Designing a minibinder against a carrier domain

A serine at the tip of a helix is the landmark of this site on the target, a carrier domain-containing protein. Beside it lies a hydrophobic patch edged with acidic residues. All structures and outcomes here are computed, and none has been measured.

Target sequence: MTAPLPDALDDLVLRHVAAALGIAPADVDPTGDLAGLGLGSVQVLALLGDLEDALGVDLDPEAVVDNPTPRALAEHLRSVVDVPGTAA

Starting binder sequence: SYSHLTETERKRALFALLGAYRDLQKKYARNGGRVSEEDLRELRRKLALYAEMAGPAIDWDELARFAARAPEPLRRVLQDVIREVRPPQ

Predicted starting complex, target first:
């Protein structure tokens, strides 16, 4: 599988956060702190594991501290995953 | 004393601990139910650091409940590590 498009990573993160919260992805505030949205630390760890599995990458659990919102986490995922659109 | 630390610094220690726990579970699953003494030592160090940084804010019962989800024999090992690091009452 080639690297996902950037907006696809935003959508992926929002879907996983929404599933953990039991709400629709459209209702997730992408700029809200994950803890402030209602995720406990164990749920965040599980979310990272699900993202690792979906993307086939290893994620440093500490990355959520530096990237505490769905938007920031998606941007971090882009830096971890090779993006096919960079072939000049 | 760690009273001057930011919330971010305490969260980093927590996620380092949770990451070490997750890595241990993955190794346990891959290695037929075996864990190394080095992995346990690392988990002890990270829990001790988090406990010092979090001080009274730490929820030891939640950590124990989290460890209780592990299958035996890993559960007993994790619970022992928590008991060893938990400060006296």
């Amino acid at each position: 599988m080639t690297a996902p498009l950037p907006d696809a990573l935003d959508d992926l993160v929002l879907r996983h956060v929404a599933a953990a919260l039991g709400i629709a992805p459209a209702d997730v505030d992408p700029t809200g702190d994950l803890a402030g949205l209602g995720l406990g630390s164990v749920q965040v760890l599980a979310l990272l594991g699900d993202l690792e599995d979906a993307l086939g990458v290893d994620l440093d659990p500490e990355a959520v501290v530096d990237n505490p919102t769905p938007r920031a986490l998606a941007e971090h995922l882009r830096s971890v995953v090779d993006v096919p659109g960079t072939a000049a | 004393s760690y009273s001057h630390l930011t919330e971010t610094e305490r969260k980093r220690a927590l996620f380092a601990l949770l990451g070490a726990y997750r890595d241990l579970q993955k190794k346990y699953a891959r290695n037929g139910g075996r864990v190394s003494e080095e992995d346990l030592r690392e988990l002890r160090r990270k829990l001790a650091l988090y406990a010092e940084m979090a001080g009274p804010a730490i929820d030891w019962d939640e950590l124990a409940r989290f460890a209780a989800r592990a299958p035996e024999p890993l559960r007993r090992v994790l619970q022992d590590v928590i008991r060893e690091v938990r400060p006296p009452q």

The serine is S41. From helix 1 of the 89-residue binder, F15 and L18 meet it and the patch, while R12, R22 and K26 pair with target acids. Both chains have an E62, so we always specify which. Each mutant is built on and compared with the reference, the best design so far, and all mutations are in the binder.

We begin with P88E, at a loop proline with no lasting target contact. Looking at P88E, the predicted binding verdict is neutral. The glutamate finds no partner either, which probably explains this, and the reference keeps P88.

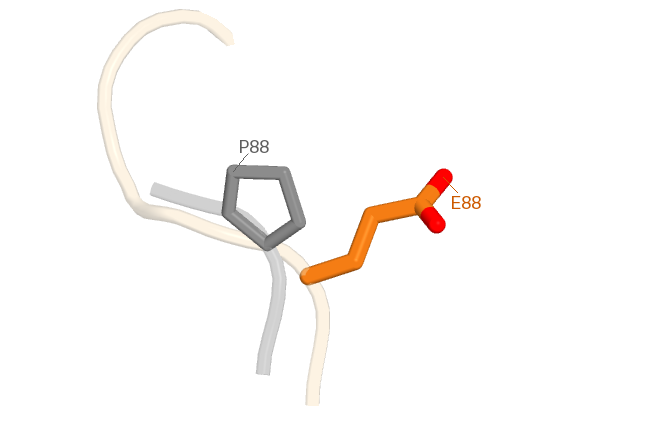
P88E, with the old binder laid onto the new pose and no target residue near enough to draw; close-ups show old side chains gray, new ones orange and target residues blue. In every panel, a dashed line is a polar contact in that particular model; some don't hold up in repeat predictions, and the text doesn't count them.

Next come L14F, A16L and L24Q in helix 1. L14 grazes target S41, A16 rests against target E62, and L24 is outside the interface. These mutations boost predicted affinity, and the mutant becomes the reference. F14 sits more fully against S41 and L16 still meets target E62, although binder K11 loosens from target V65 and binder R12 loses its salt bridge to target E62. The larger side chains may bury more surface, but none can be credited alone.

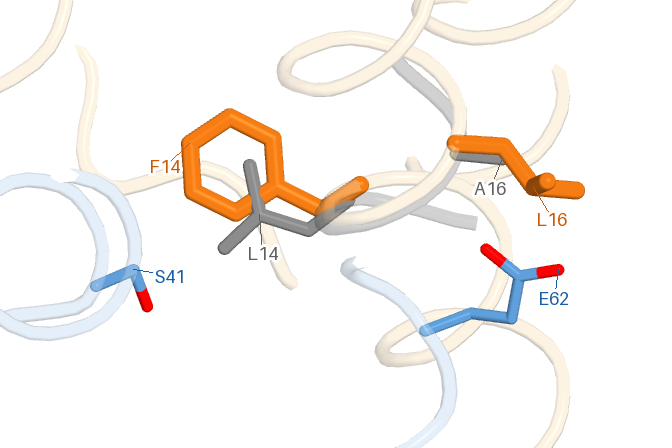
A16L and L14F, with target S41 and E62.

Now consider F15L, R22L and E62F. F15 lies among target S41, V44, P61, E62, V64 and V65. R22 touches target L45 and P61, pairs with E52 and hydrogen-bonds to the L59 backbone. Binder E62, in helix 3, meets target G40 and hydrogen-bonds to the V42 backbone. The binder bearing these mutations is predicted to stick far worse than the reference and is dropped. It has no reliable placement, perhaps because several anchors change at once.

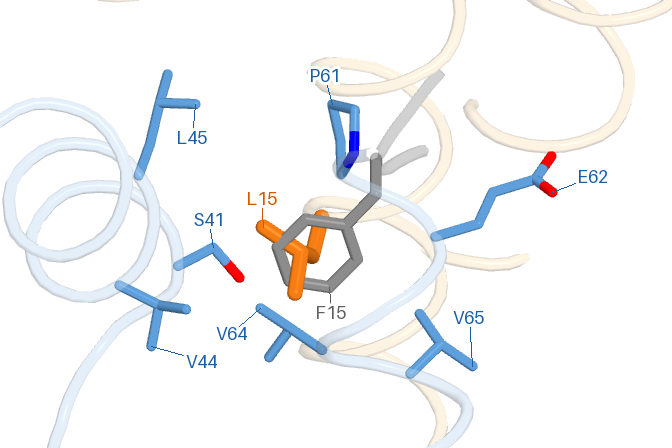
F15L among target S41, V44, L45, P61, E62, V64 and V65.

L16R replaces the leucine lying against target E62. In the model, it strongly favors complex formation, giving a new reference. R16 keeps the contact and adds a salt bridge, while binder R12 regains its own bridge to that glutamate. A positive side chain presumably suits this acidic edge better than a hydrocarbon does.

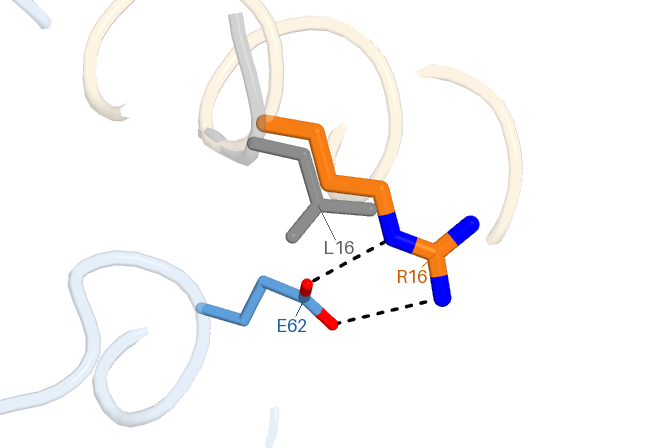
L16R beside target E62.

F14L, F15L and R22S alter residues touching target S41, the central patch, and L45 and E52, respectively. For this trio, the computed verdict is strongly unfavorable, and the reference stands. L14 still meets S41, but L15 loses target E62 and V64, and S22 only brushes L45. Binder E62 also loses its hydrogen bond to target V42. Reduced packing and the missing E52 salt bridge are both plausible causes.

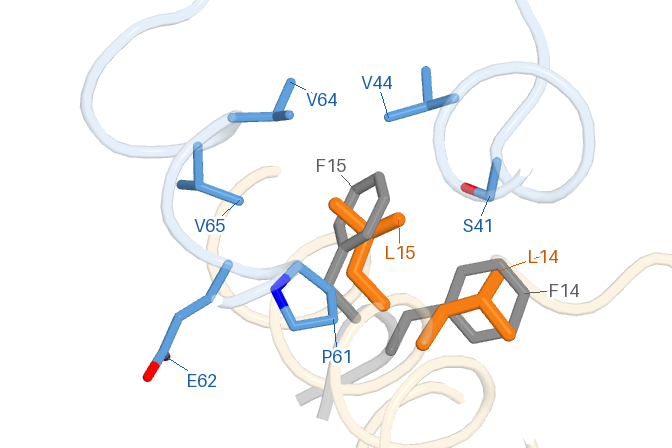
F15L and F14L, with target S41, V44, P61, E62, V64 and V65.

Take R16P with E62L. R16 pairs with target E62, while binder E62 hydrogen-bonds to the backbone of target S41 and V42. The mutations severely compromise predicted affinity and are discarded. No dependable bound structure emerges. Proline may distort helix 1, and a leucine side chain cannot hydrogen-bond, but we cannot separate the effects.

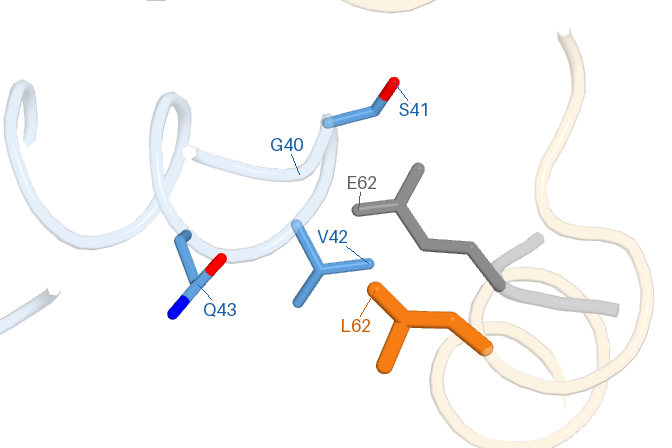
Binder E62L, with target G40, S41, V42 and Q43.

E62K changes only the binder glutamate that sits against target G40, S41 and V42. This binder is expected to stick far worse than the reference, so the glutamate stays. Again the model finds no convincing placement. The first turn of a helix exposes backbone NH groups and carries partial positive charge, so this target helix probably welcomes a carboxylate and disfavors lysine.

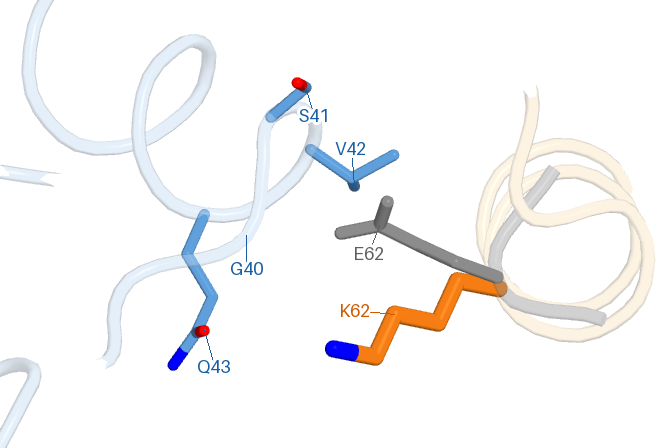
Binder E62K, with target G40, S41, V42 and Q43.

In K11R with F66L, the old lysine grazes target V65, and the phenylalanine, in helix 3, covers target V42 and L45. The pair is predicted to disfavor complex formation and is not kept. R11 only skims target A35, S41 and V65, and L66 holds no stable contact. Lost hydrophobic packing is the likelier cause, though it is not isolated.

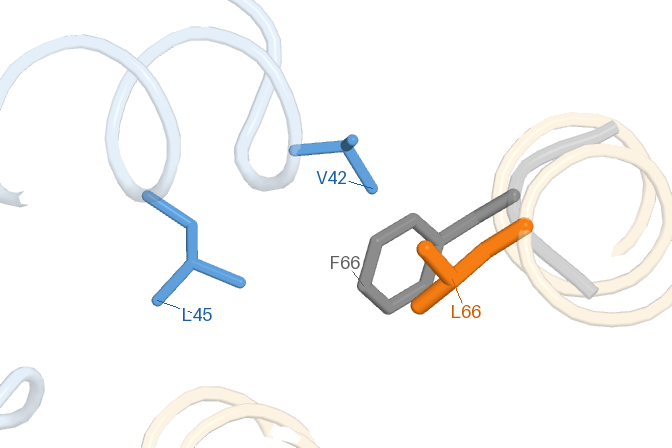
F66L, with target V42 and L45.

S3A, A48V and F66M combine two positions away from the interface, in a loop and helix 2, with the same ring over target V42 and L45. Here the predicted verdict is unfavorable, and the reference is unchanged. A3 and V48 remain out of contact, while M66 reaches V42 alone, suggesting that covering L45 helps.

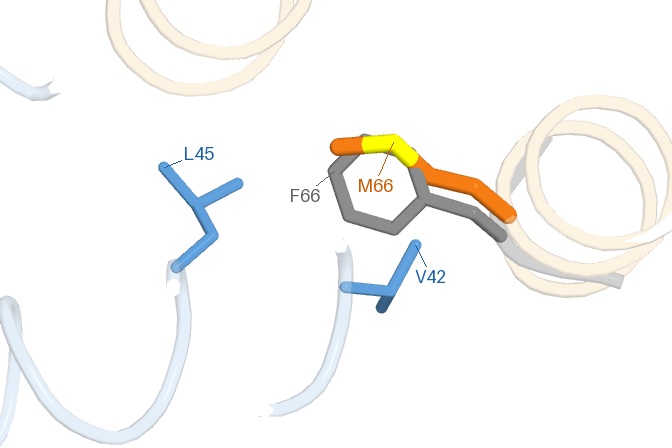
F66M, with target V42 and L45.

F14L and A64E restore the original leucine beside target S41 and replace a helix 3 alanine that has no target partner. The mutations boost computed affinity, and this mutant becomes the reference. L14 lies against S41 as F14 did, and E64 stays clear of the target, so the contacts do not explain the gain.

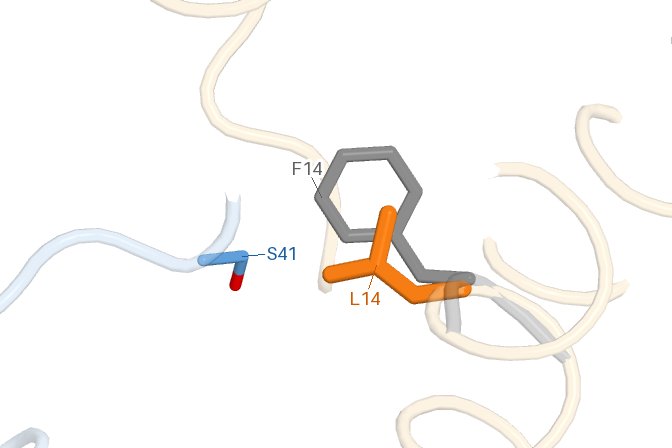
F14L beside target S41.

R16A, Q24L and F66M change the arginine paired with target E62, a glutamine outside the interface, and the ring on target V42 and L45. The resulting binder is predicted to stick worse than the reference and is set aside. A16 still touches target E62, but the salt bridges to it from binder positions 12 and 16 are gone, and M66 again misses L45. Either loss could contribute.

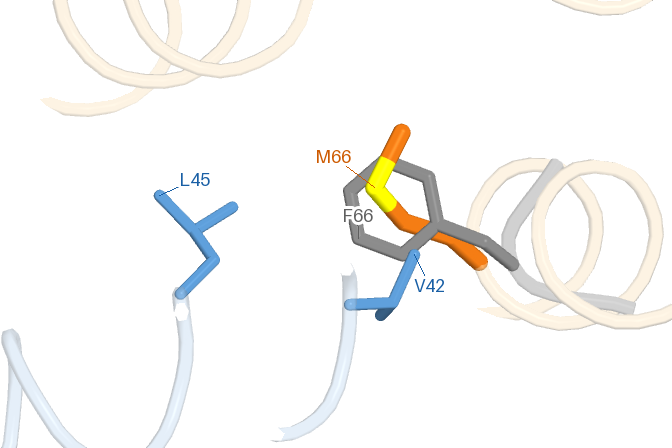
F66M near target V42 and L45.

Now take F15M, R16K and F66Y. F15 contacts target S41, V44, P61 and V64, R16 pairs with target E62, and F66 covers target V42 and L45. In the model, the trio leaves complex formation about unaffected, and we keep the reference. M15 meets target P61, E62, V64 and V65, K16 touches target E62 without a salt bridge, and Y66 holds only V42, which binder L18 now also reaches. Preserving hydrophobic bulk, positive charge and an aromatic ring may be enough despite the shifted contacts.

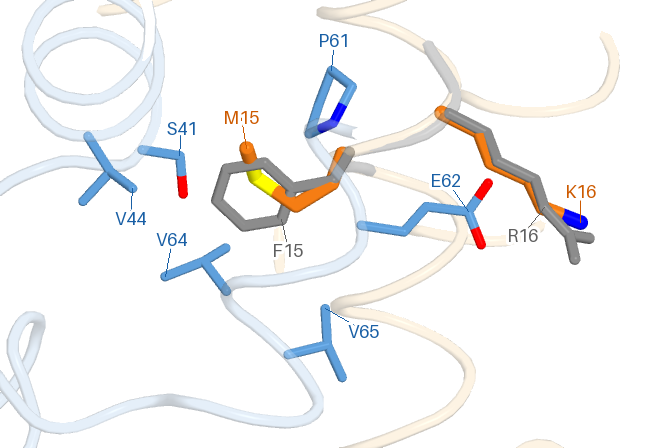
F15M and R16K, with target S41, V44, P61, E62, V64 and V65.

F15M with K26H changes the central ring and a helix 1 lysine paired with target E52. These mutations largely spare predicted affinity, and the reference remains. M15 lies on target L45, P61 and V64, binder L18 gains target V42, and H26 has no lasting partner. The K26 salt bridge seems dispensable, unless the new packing offsets its loss.

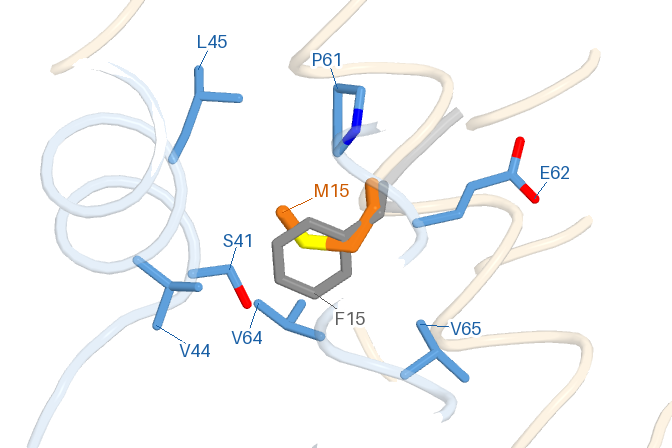
F15M among target S41, V44, L45, P61, E62, V64 and V65.

F15I alone replaces the ring on target S41, V44, P61 and V64. Looking at F15I, the predicted verdict is strongly unfavorable, so F15 stays. I15 meets target P61, V64 and V65 but loses S41 and V44, and binder E62 loses target G40 and its backbone hydrogen bonds. Isoleucine branches close to the backbone and may, unlike flexible methionine, fit poorly enough to shift the binder.

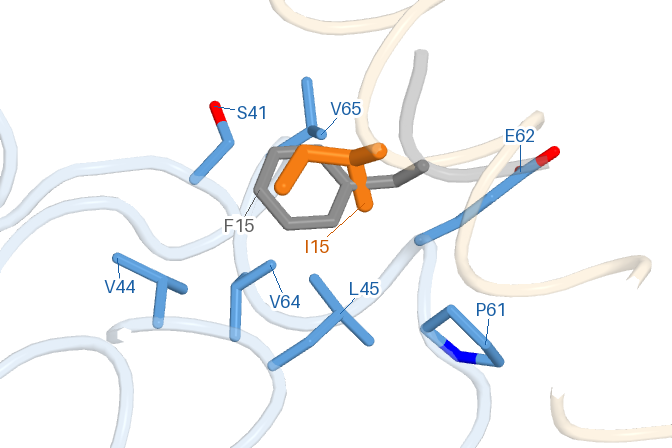
F15I among target S41, V44, L45, P61, E62, V64 and V65.

K11Y, F15Y and E62Q alter the lysine grazing target V65, the central ring, and the glutamate bonded to target S41 and V42. The mutations sharply compromise predicted affinity and are not kept. Y11 makes only glancing contacts and Y15 covers the patch broadly, but Q62 touches V42 without the backbone hydrogen bonds. This fits a need for the carboxylate, although the tyrosines may share the blame.

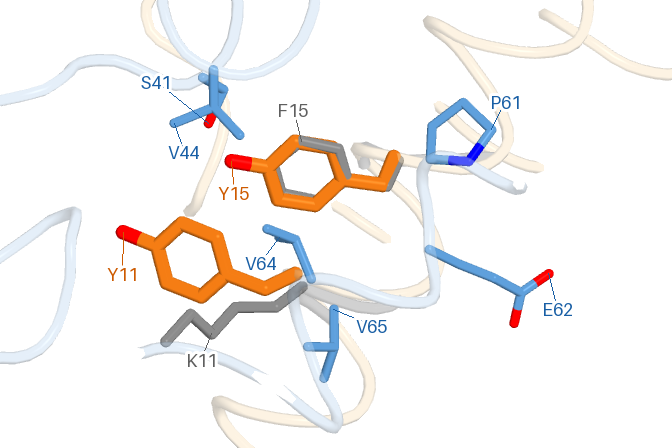
F15Y and K11Y, with target S41, V44, P61, E62, V64 and V65.

K11M, R12H and E62Y change that same lysine and glutamate, along with the arginine that rests on target V65 and pairs with target E62 and D66. This binder is predicted to stick far worse than the reference, which stands. Its position on the target is uncertain, so we can only infer that removing charged anchors from both helices is costly.

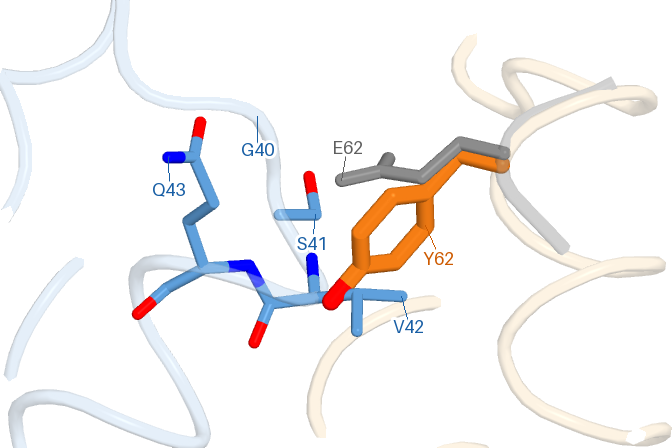
Binder E62Y laid onto the earlier design's pose, with target G40, S41, V42 and Q43.

The best design is therefore the reference reached through F14L and A64E. It differs from the start by A16R, L24Q and A64E, and is predicted to bind far better, with a confidently modelled interface.

Final binder sequence: SYSHLTETERKRALFRLLGAYRDQQKKYARNGGRVSEEDLRELRRKLALYAEMAGPAIDWDELERFAARAPEPLRRVLQDVIREVRPPQ

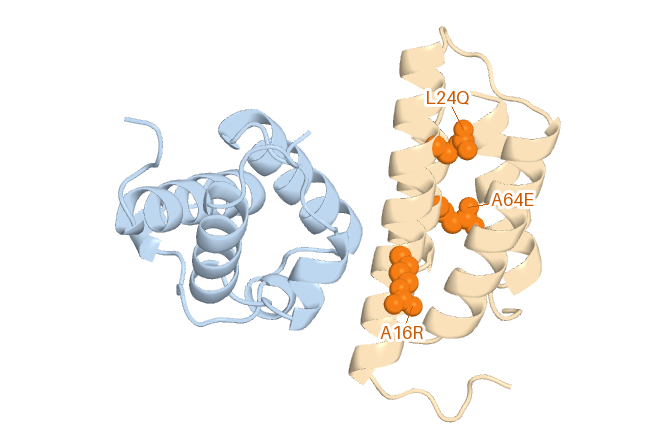
The whole final complex, with the target pale blue, the binder pale orange and side chains that differ from the start as orange spheres.

The predictions favor a hydrophobic center flanked by matched charges. At binder position 15, they favor phenylalanine over target P61 and V64, with methionine tolerated, and nearby leucines at 14 and 18 rest on target S41. At 66, they favor an aromatic ring by target V42, where phenylalanine also reaches L45. Arginine at 16 joins binder R12 at the acidic edge formed by target E62 and D66, and lysine may serve at 16 too. Binder R22 pairs with target E52, though neither it nor R12 is tested alone. At binder position 62, the predictions favor glutamate against the backbone of target S41 and V42, since every mutant lacking it fares far worse. They argue against replacing that glutamate and against isoleucine at 15, and, less directly, against leucine at 15, leucine or methionine at 66, and losing positive charge at 16 or 22.